The binder covered a short helix and the adjoining loop on a PTS EIIB type-4 domain-containing protein from Bacillota, a surface with greasy side chains in the middle and charged ones at the edges.

Target sequence: MVELCRIDDRLLHGQVAVTWVGAVAPEAILIANDEAATNEMSKLALKMAKPAGVKLAVKTIDEAAALLNNPKAAKIKIFLITRTIQDTLRLVSMTDQIHRVNIGGVKNKEGGKMIAAAVCLDNDDLHDLMKLRKRVDEVELRMVPTEHRISIDKYLREEEVEV

Starting minibinder, 72 residues: SKARRAYEIVREELPEDGGEAAAAERARELLRGVERSPLLSEEDRRKLRYFIRRFLRDSRAQFERALEEAEQ

In silico complex, binder last:
């Protein structure tokens, strides 16, 4: 069972391990990212960041979807981490096991607007978030678990008015 | 601990399947990646380097005890 899917452009790092893993209290962390799954040094860095007492799996998007669709995964409390909105959207097109999405970090890019300290969205991101929002129950913004949730719906309303 | 995590990673990455020569070659390849990668913090790099070098230098039995020595 996926307890939470977090979008973080740094995937798993010390701050996430100290705060979000503690708050989610998962049995396993699943990192779904094609580059990280196929790069040995990326996997080493993620393994070094893993907190004690939690299992870690680093999988491609396709492999992660297959894992989440396996009935055995329903019995495991999973904290899912993806790098980008686009990867998350691709993942939800292949599995219906993801219900809640936290946006914790989206990489700065030219043409993007900073809507939070670590979240930079451009028009393509907003369109992809509208698609993602239709596939999951909640998309919310928080940097740390103790912050108030801000629903992404606040930022998507203006795009929907044109339709 | 970081030391325990680095030890466990090195033990997992360097299985004896294929013999000592293959494990040594794999360890040298791993060390090269660890030394050159910008993805590792300097602390993580130092701990991984330490256990990879112990693997290359020491007998298997001495390597199995390296974690205790590093934590004491």

Every structure and binding verdict here came from computation, and none from experiment.

The target helix presented Met41, Leu44, Ala45 and Met48, along with Glu40, Ser42 and Lys47, while Lys50 lay in the loop. The binder met this patch with its first three helices and the loop between the second and third. A script chose the swaps, all in the binder, and each step was compared with the parent sequence, meaning the best design up to that point.

The opening step looked at I9V, L40F and E71L, and the predicted call was enhanced binding. In the binder's first helix, Val9 kept isoleucine's contacts with target Leu44, Lys47 and Met48. In its loop, Leu40 had rested against target Ala45, whereas Phe40 also reached Met41 and Leu44. Binder Arg5 gained contact with target Lys50, and position 71, in the fourth helix, stayed clear of the target. A broad ring covering more greasy surface was a plausible cause, though no swap was tested alone. All three were carried forward.

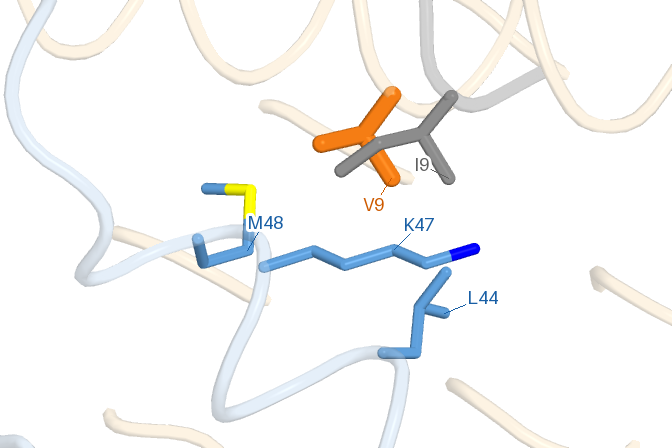
I9V beside target Leu44, Lys47 and Met48, with the old side chain gray, the new one orange and target residues blue. Dashes in these pictures mark polar contacts in a single prediction; only those that persist from model to model count as bonds in the text.

The loop swaps D17E and L39A were a predicted gain for binding. Binder position 17 had no lasting target contact in either form. Binder Leu39 had leaned on target Met41 and Ser42, while Ala39 only grazed them and Ala45. The contacts did not explain the improvement, although a smaller side chain may have let the loop settle more comfortably. Both swaps joined the parent sequence.

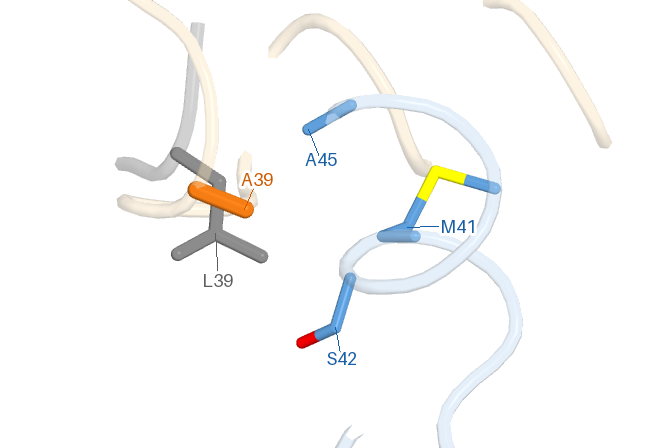
L39A beside target Met41, Ser42 and Ala45.

There was reason to expect that E13H, L30R and D44A made binding far weaker. No reliable bound arrangement emerged. In the parent sequence, binder Glu13, in the first helix, formed a salt bridge with target Lys47 and touched Leu44, despite lying near the like-charged Glu40. Binder Leu30, in the second helix, brushed target Met41 and Leu44, and binder Asp44, in the third, lay against Met48. Losing the bridge or putting charge beside greasy residues could each have hurt. The parent sequence stood.

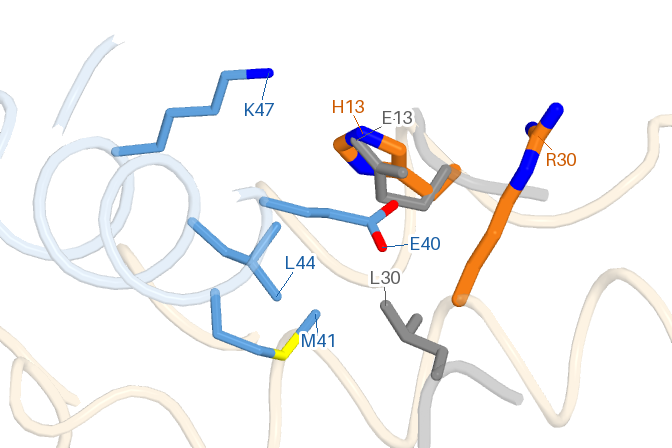
E13H and L30R, overlaid on the parent pose, with target Glu40, Met41, Leu44 and Lys47.

The next step examined V9I, G33Q and L71E, and the prediction was reduced binding. Binder Ile9 held target Lys47 and Met48 but lost Leu44, while Gln33, in the second helix, pressed on target Met41, which glycine had only skimmed. Position 71 remained out of contact. Binder Arg26 lost its salt bridge to target Glu40, binder Glu13 moved away from that residue, and binder Arg5 left target Lys50. Added bulk may have shifted the fit. None of the swaps was kept.

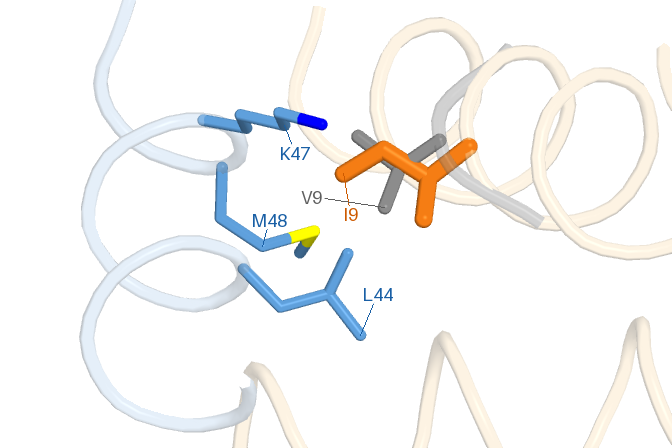
V9I beside target Leu44, Lys47 and Met48.

E13N with G33K was a large predicted loss. Neutral Asn13 on the binder gave up the bridge to target Lys47 and scarcely reached Leu44. Binder Lys33 lay against target Met41 and paired with Glu40, but the bridge from binder Arg26 to that glutamate disappeared. The new charge pair apparently could not make up for those it replaced, and the variant was dropped.

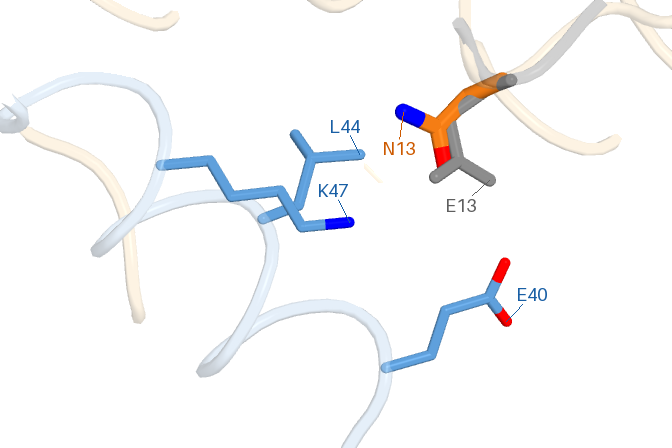
E13N beside target Glu40, Leu44 and Lys47.

E13W, R26Y and F40W were expected to make binding much weaker. The complex could not be placed with confidence. Aromatic rings replaced binder Glu13 and second-helix Arg26, the salt-bridge partners of target Lys47 and Glu40, and a larger ring took over from binder Phe40. The missing charges were a likely cause, but crowding could have contributed. The parent sequence remained.

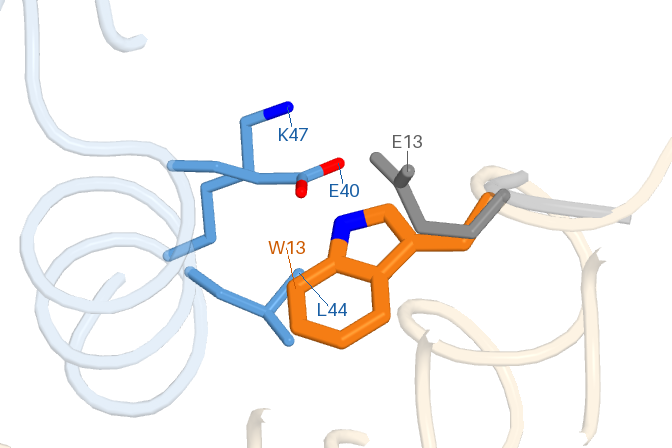
E13W, overlaid on the parent pose, with target Glu40, Leu44 and Lys47.

For R5M, D44N and L48R, the computed call was sharply reduced binding, with no dependable pose. Binder Arg5, in the first helix, had hydrogen-bonded to the backbone of target Lys47 and lain along Met48 and Lys50, despite sharing the lysine's charge. A methionine side chain could not donate that bond. Binder Asp44 and Leu48, both in the third helix, had flanked target Met48, for which a charged arginine was probably a poor neighbor. The swaps were discarded.

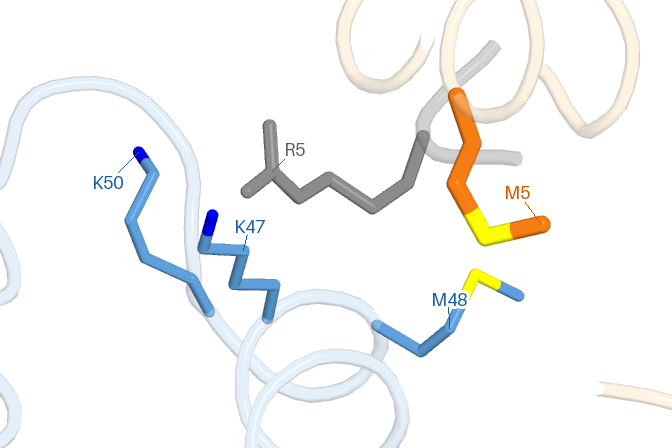
R5M, overlaid on the parent pose, with target Lys47, Met48 and Lys50.

F40Y with L48R was a heavy loss for modelled binding. Again the binder found no trustworthy position. Tyrosine added a hydroxyl to the ring that had covered target Met41, Leu44 and Ala45, and arginine replaced a leucine touching target Met48. Both brought polar groups toward greasy surface, where shedding water is costly, so either might have been responsible. Neither was retained.

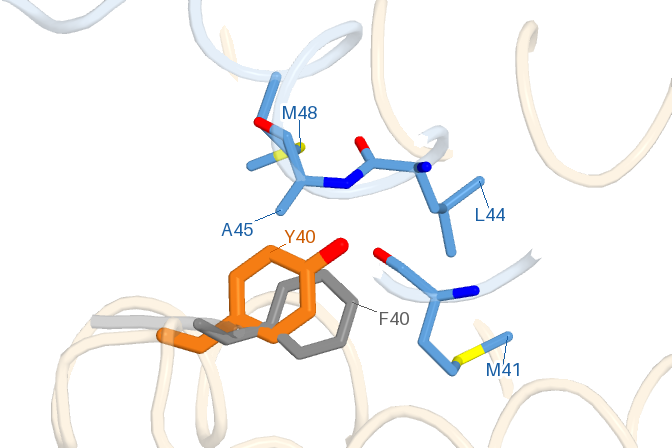
F40Y, overlaid on the parent pose, with target Met41, Leu44, Ala45 and Met48.

There were grounds to expect far weaker binding from R5Q and F40H. The resulting pose was too uncertain to interpret. Glutamine can donate hydrogen bonds, but may have been too short to reach the backbone of target Lys47 as binder Arg5 had. Histidine offered a smaller, more polar ring to target Met41, Leu44 and Ala45. The parent sequence was kept.

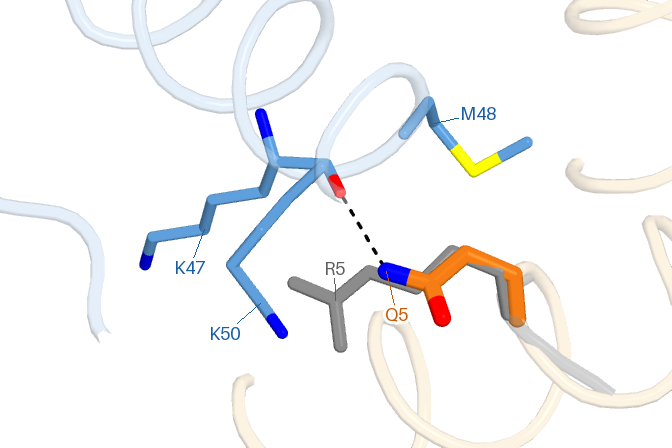
R5Q beside target Lys47, Met48 and Lys50.

Another step tried E13L, G33Y and A39R, and the prediction was greatly reduced binding. No convincing complex formed in the model. Leucine at binder position 13 might have suited target Leu44, but could not pair with Lys47. The other swaps put large side chains where tiny ones had just reached target Met41, which may have obstructed the approach. All were set aside.

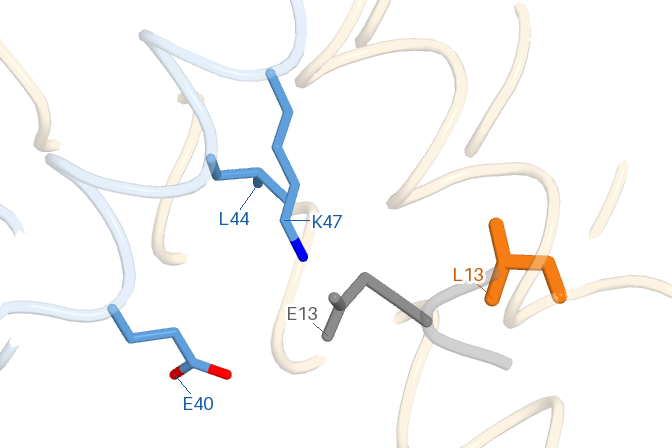
E13L, overlaid on the parent pose, with target Glu40, Leu44 and Lys47.

A6I with G33A was a large computed loss. Ile6, in the binder's first helix, touched target Met48 as alanine had, and Ala33 sat more firmly against target Met41 than glycine. Binder Phe40 gained target Met48, while binder Arg5 lost Lys50. These contacts hardly accounted for so large a drop, though both sites may have lacked room for extra atoms. The variant was not adopted.

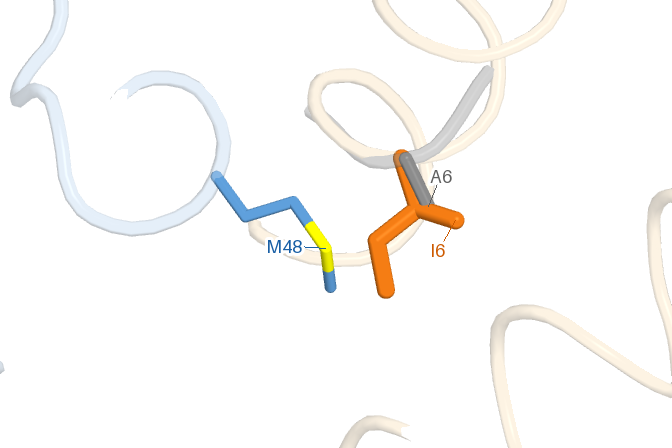
A6I beside target Met48.

Binding was expected to be weaker with E13D and D44E. Both swaps preserved charge and changed length. Binder Glu44 still touched target Met48, but the shorter Asp13 lost target Lys47 and Leu44 while staying near the repelling Glu40. This suggested that position 13 needed reach as well as negative charge. The parent sequence held.

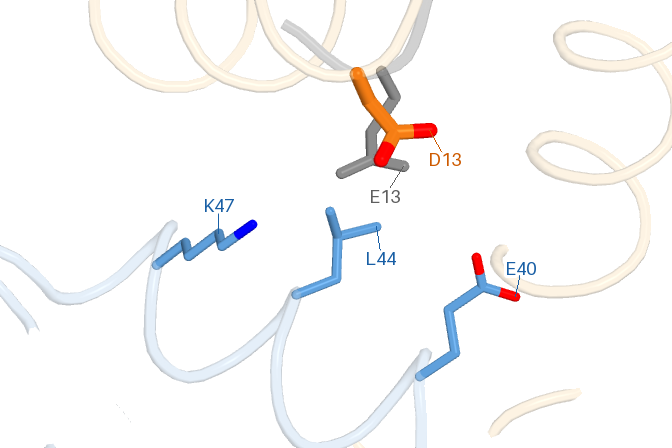
E13D beside target Glu40, Leu44 and Lys47.

With R26N and A39L, the predicted verdict was much reduced binding. Binder Asn26, short and neutral, lost the bridge to target Glu40 and made no lasting contact in its place. Binder Leu39 regained its old contacts with target Met41 and Ser42. Since the earlier move away from leucine had accompanied a gain, both swaps may have shared the blame. They were left behind.

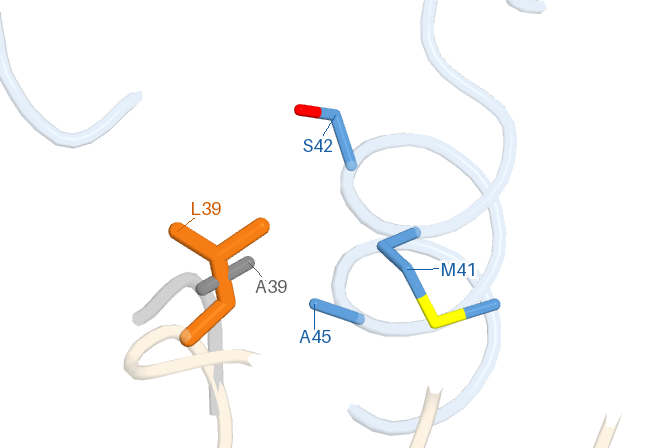
A39L beside target Met41, Ser42 and Ala45.

R5P, D44E and L48G together were a major predicted loss, leaving the pose unresolved. Proline removed the binder side chain that bonded to the backbone of target Lys47, and glycine removed one that touched Met48. Both residues also tend to destabilize helices. D44E had appeared in a milder loss, so the other two were the likelier culprits. Nothing was carried forward.

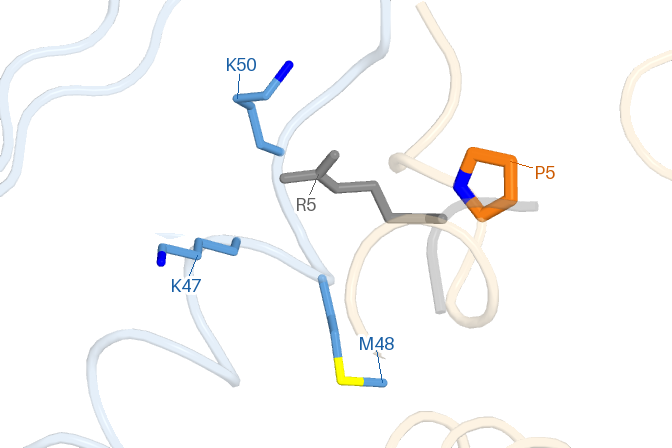
R5P beside target Lys47, Met48 and Lys50.

There was reason to expect that R5Q, R26N and A39E weakened binding greatly. No bound geometry could be trusted. The binder gave up arginines at opposite ends of the patch, one facing target Lys47 and Lys50 and the other Glu40, and gained an acid near target Met41. Losing both anchors may have left it poorly oriented. The parent sequence was unchanged.

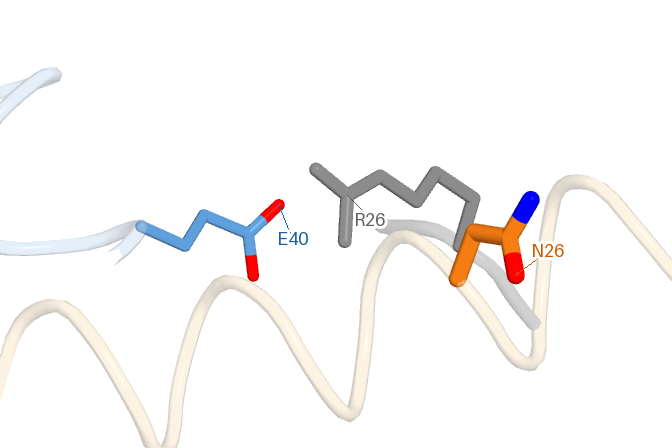
R26N, overlaid on the parent pose, with target Glu40.

A further step looked at R5W, G33W and A39T, with a computed call of severely reduced binding. The binder's placement was uncertain. Rigid Trp5 probably could not copy arginine's path along target Met48 and Lys50, while Trp33 and the branched Thr39 added bulk near target Met41. These swaps were rejected.

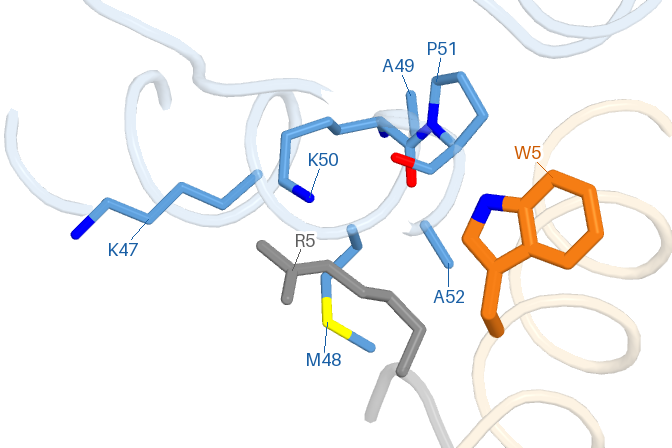
R5W beside target Lys47, Met48, Ala49, Lys50, Pro51 and Ala52.

V9S with E13S was a steep loss for predicted binding, and gave no credible docking. Binder Val9 had nestled among target Leu44, Lys47 and Met48, and binder Glu13 had bridged to Lys47. Small, polar serines would be expected to supply neither the greasy cover nor the charge. The parent sequence stayed.

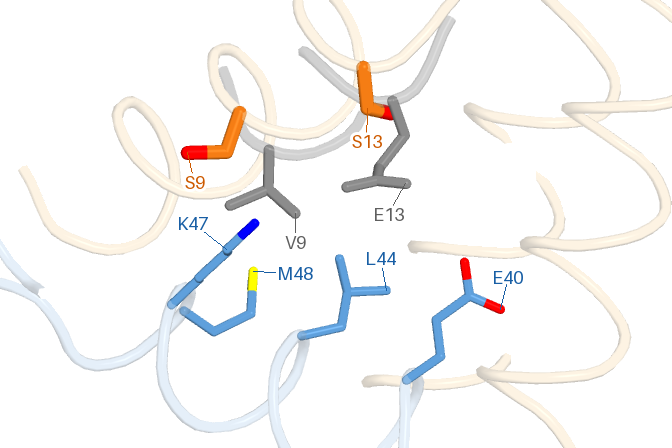
E13S and V9S, overlaid on the parent pose, with target Glu40, Leu44, Lys47 and Met48.

A6V and D44N were expected to leave binding far weaker. Binder Val6 and Asn44 both touched target Met48, like their predecessors, so the contacts offered no explanation. Valine, like isoleucine before it, may have been too bulky here, though the lost charge at binder position 44 could also have mattered. The pair was not kept.

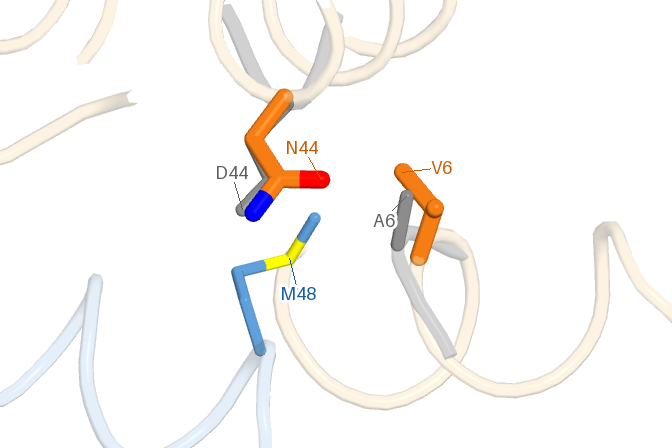
A6V and D44N beside target Met48.

For A6L and L48N, the predicted call was strongly reduced binding. Binder Leu6 still met target Met48, but binder Asn48 and Asp44 no longer did. Binder Arg5 lost target Lys50 and binder Glu13 lost Leu44, while binder Leu30 and Ala39 settled against target Glu40 and Met41, respectively. This suggested a tilt away from the Met48 end of the patch. The variant was dropped.

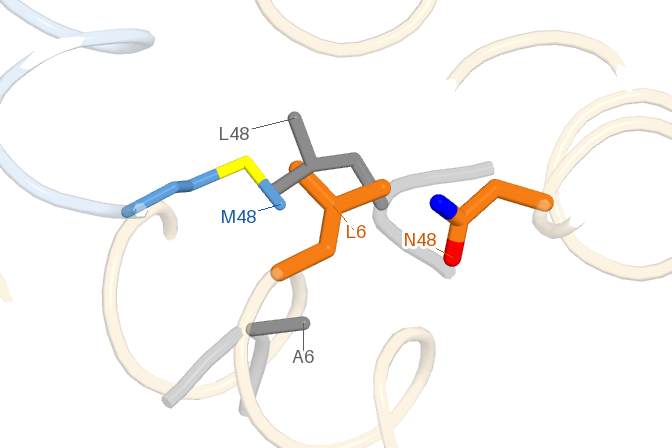
A6L and L48N beside target Met48.

The best design overall was the one from the second step, carrying I9V, D17E, L39A, L40F and E71L. It had a confidently modelled interface and was predicted to bind far better than the start.

Final sequence: SKARRAYEVVREELPEEGGEAAAAERARELLRGVERSPAFSEEDRRKLRYFIRRFLRDSRAQFERALEEALQ

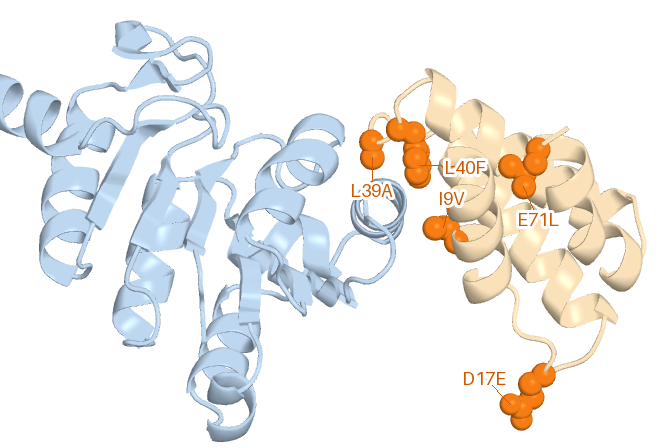
The final complex, with the target pale blue, the binder pale orange and side chains that differ from the start as orange spheres.

Because swaps always came in groups, the lessons for single positions remained inferences. The predictions favored a snug, greasy center: binder Phe40 over target Met41, Leu44 and Ala45, with binder Ser37 also touching Met41, and binder Ala6, Val9, Asp44 and Leu48 around target Met48. At the edges they favored long, charged side chains, with binder Glu13 reaching target Lys47, Arg26 pairing with target Glu40, and Arg5 bonding to the backbone of target Lys47. They disfavored shortening or neutralizing those anchors, placing polar groups at binder positions 9, 40 or 48, and enlarging binder Ala6, Gly33 or Ala39, where more bulk consistently accompanied weaker predicted binding.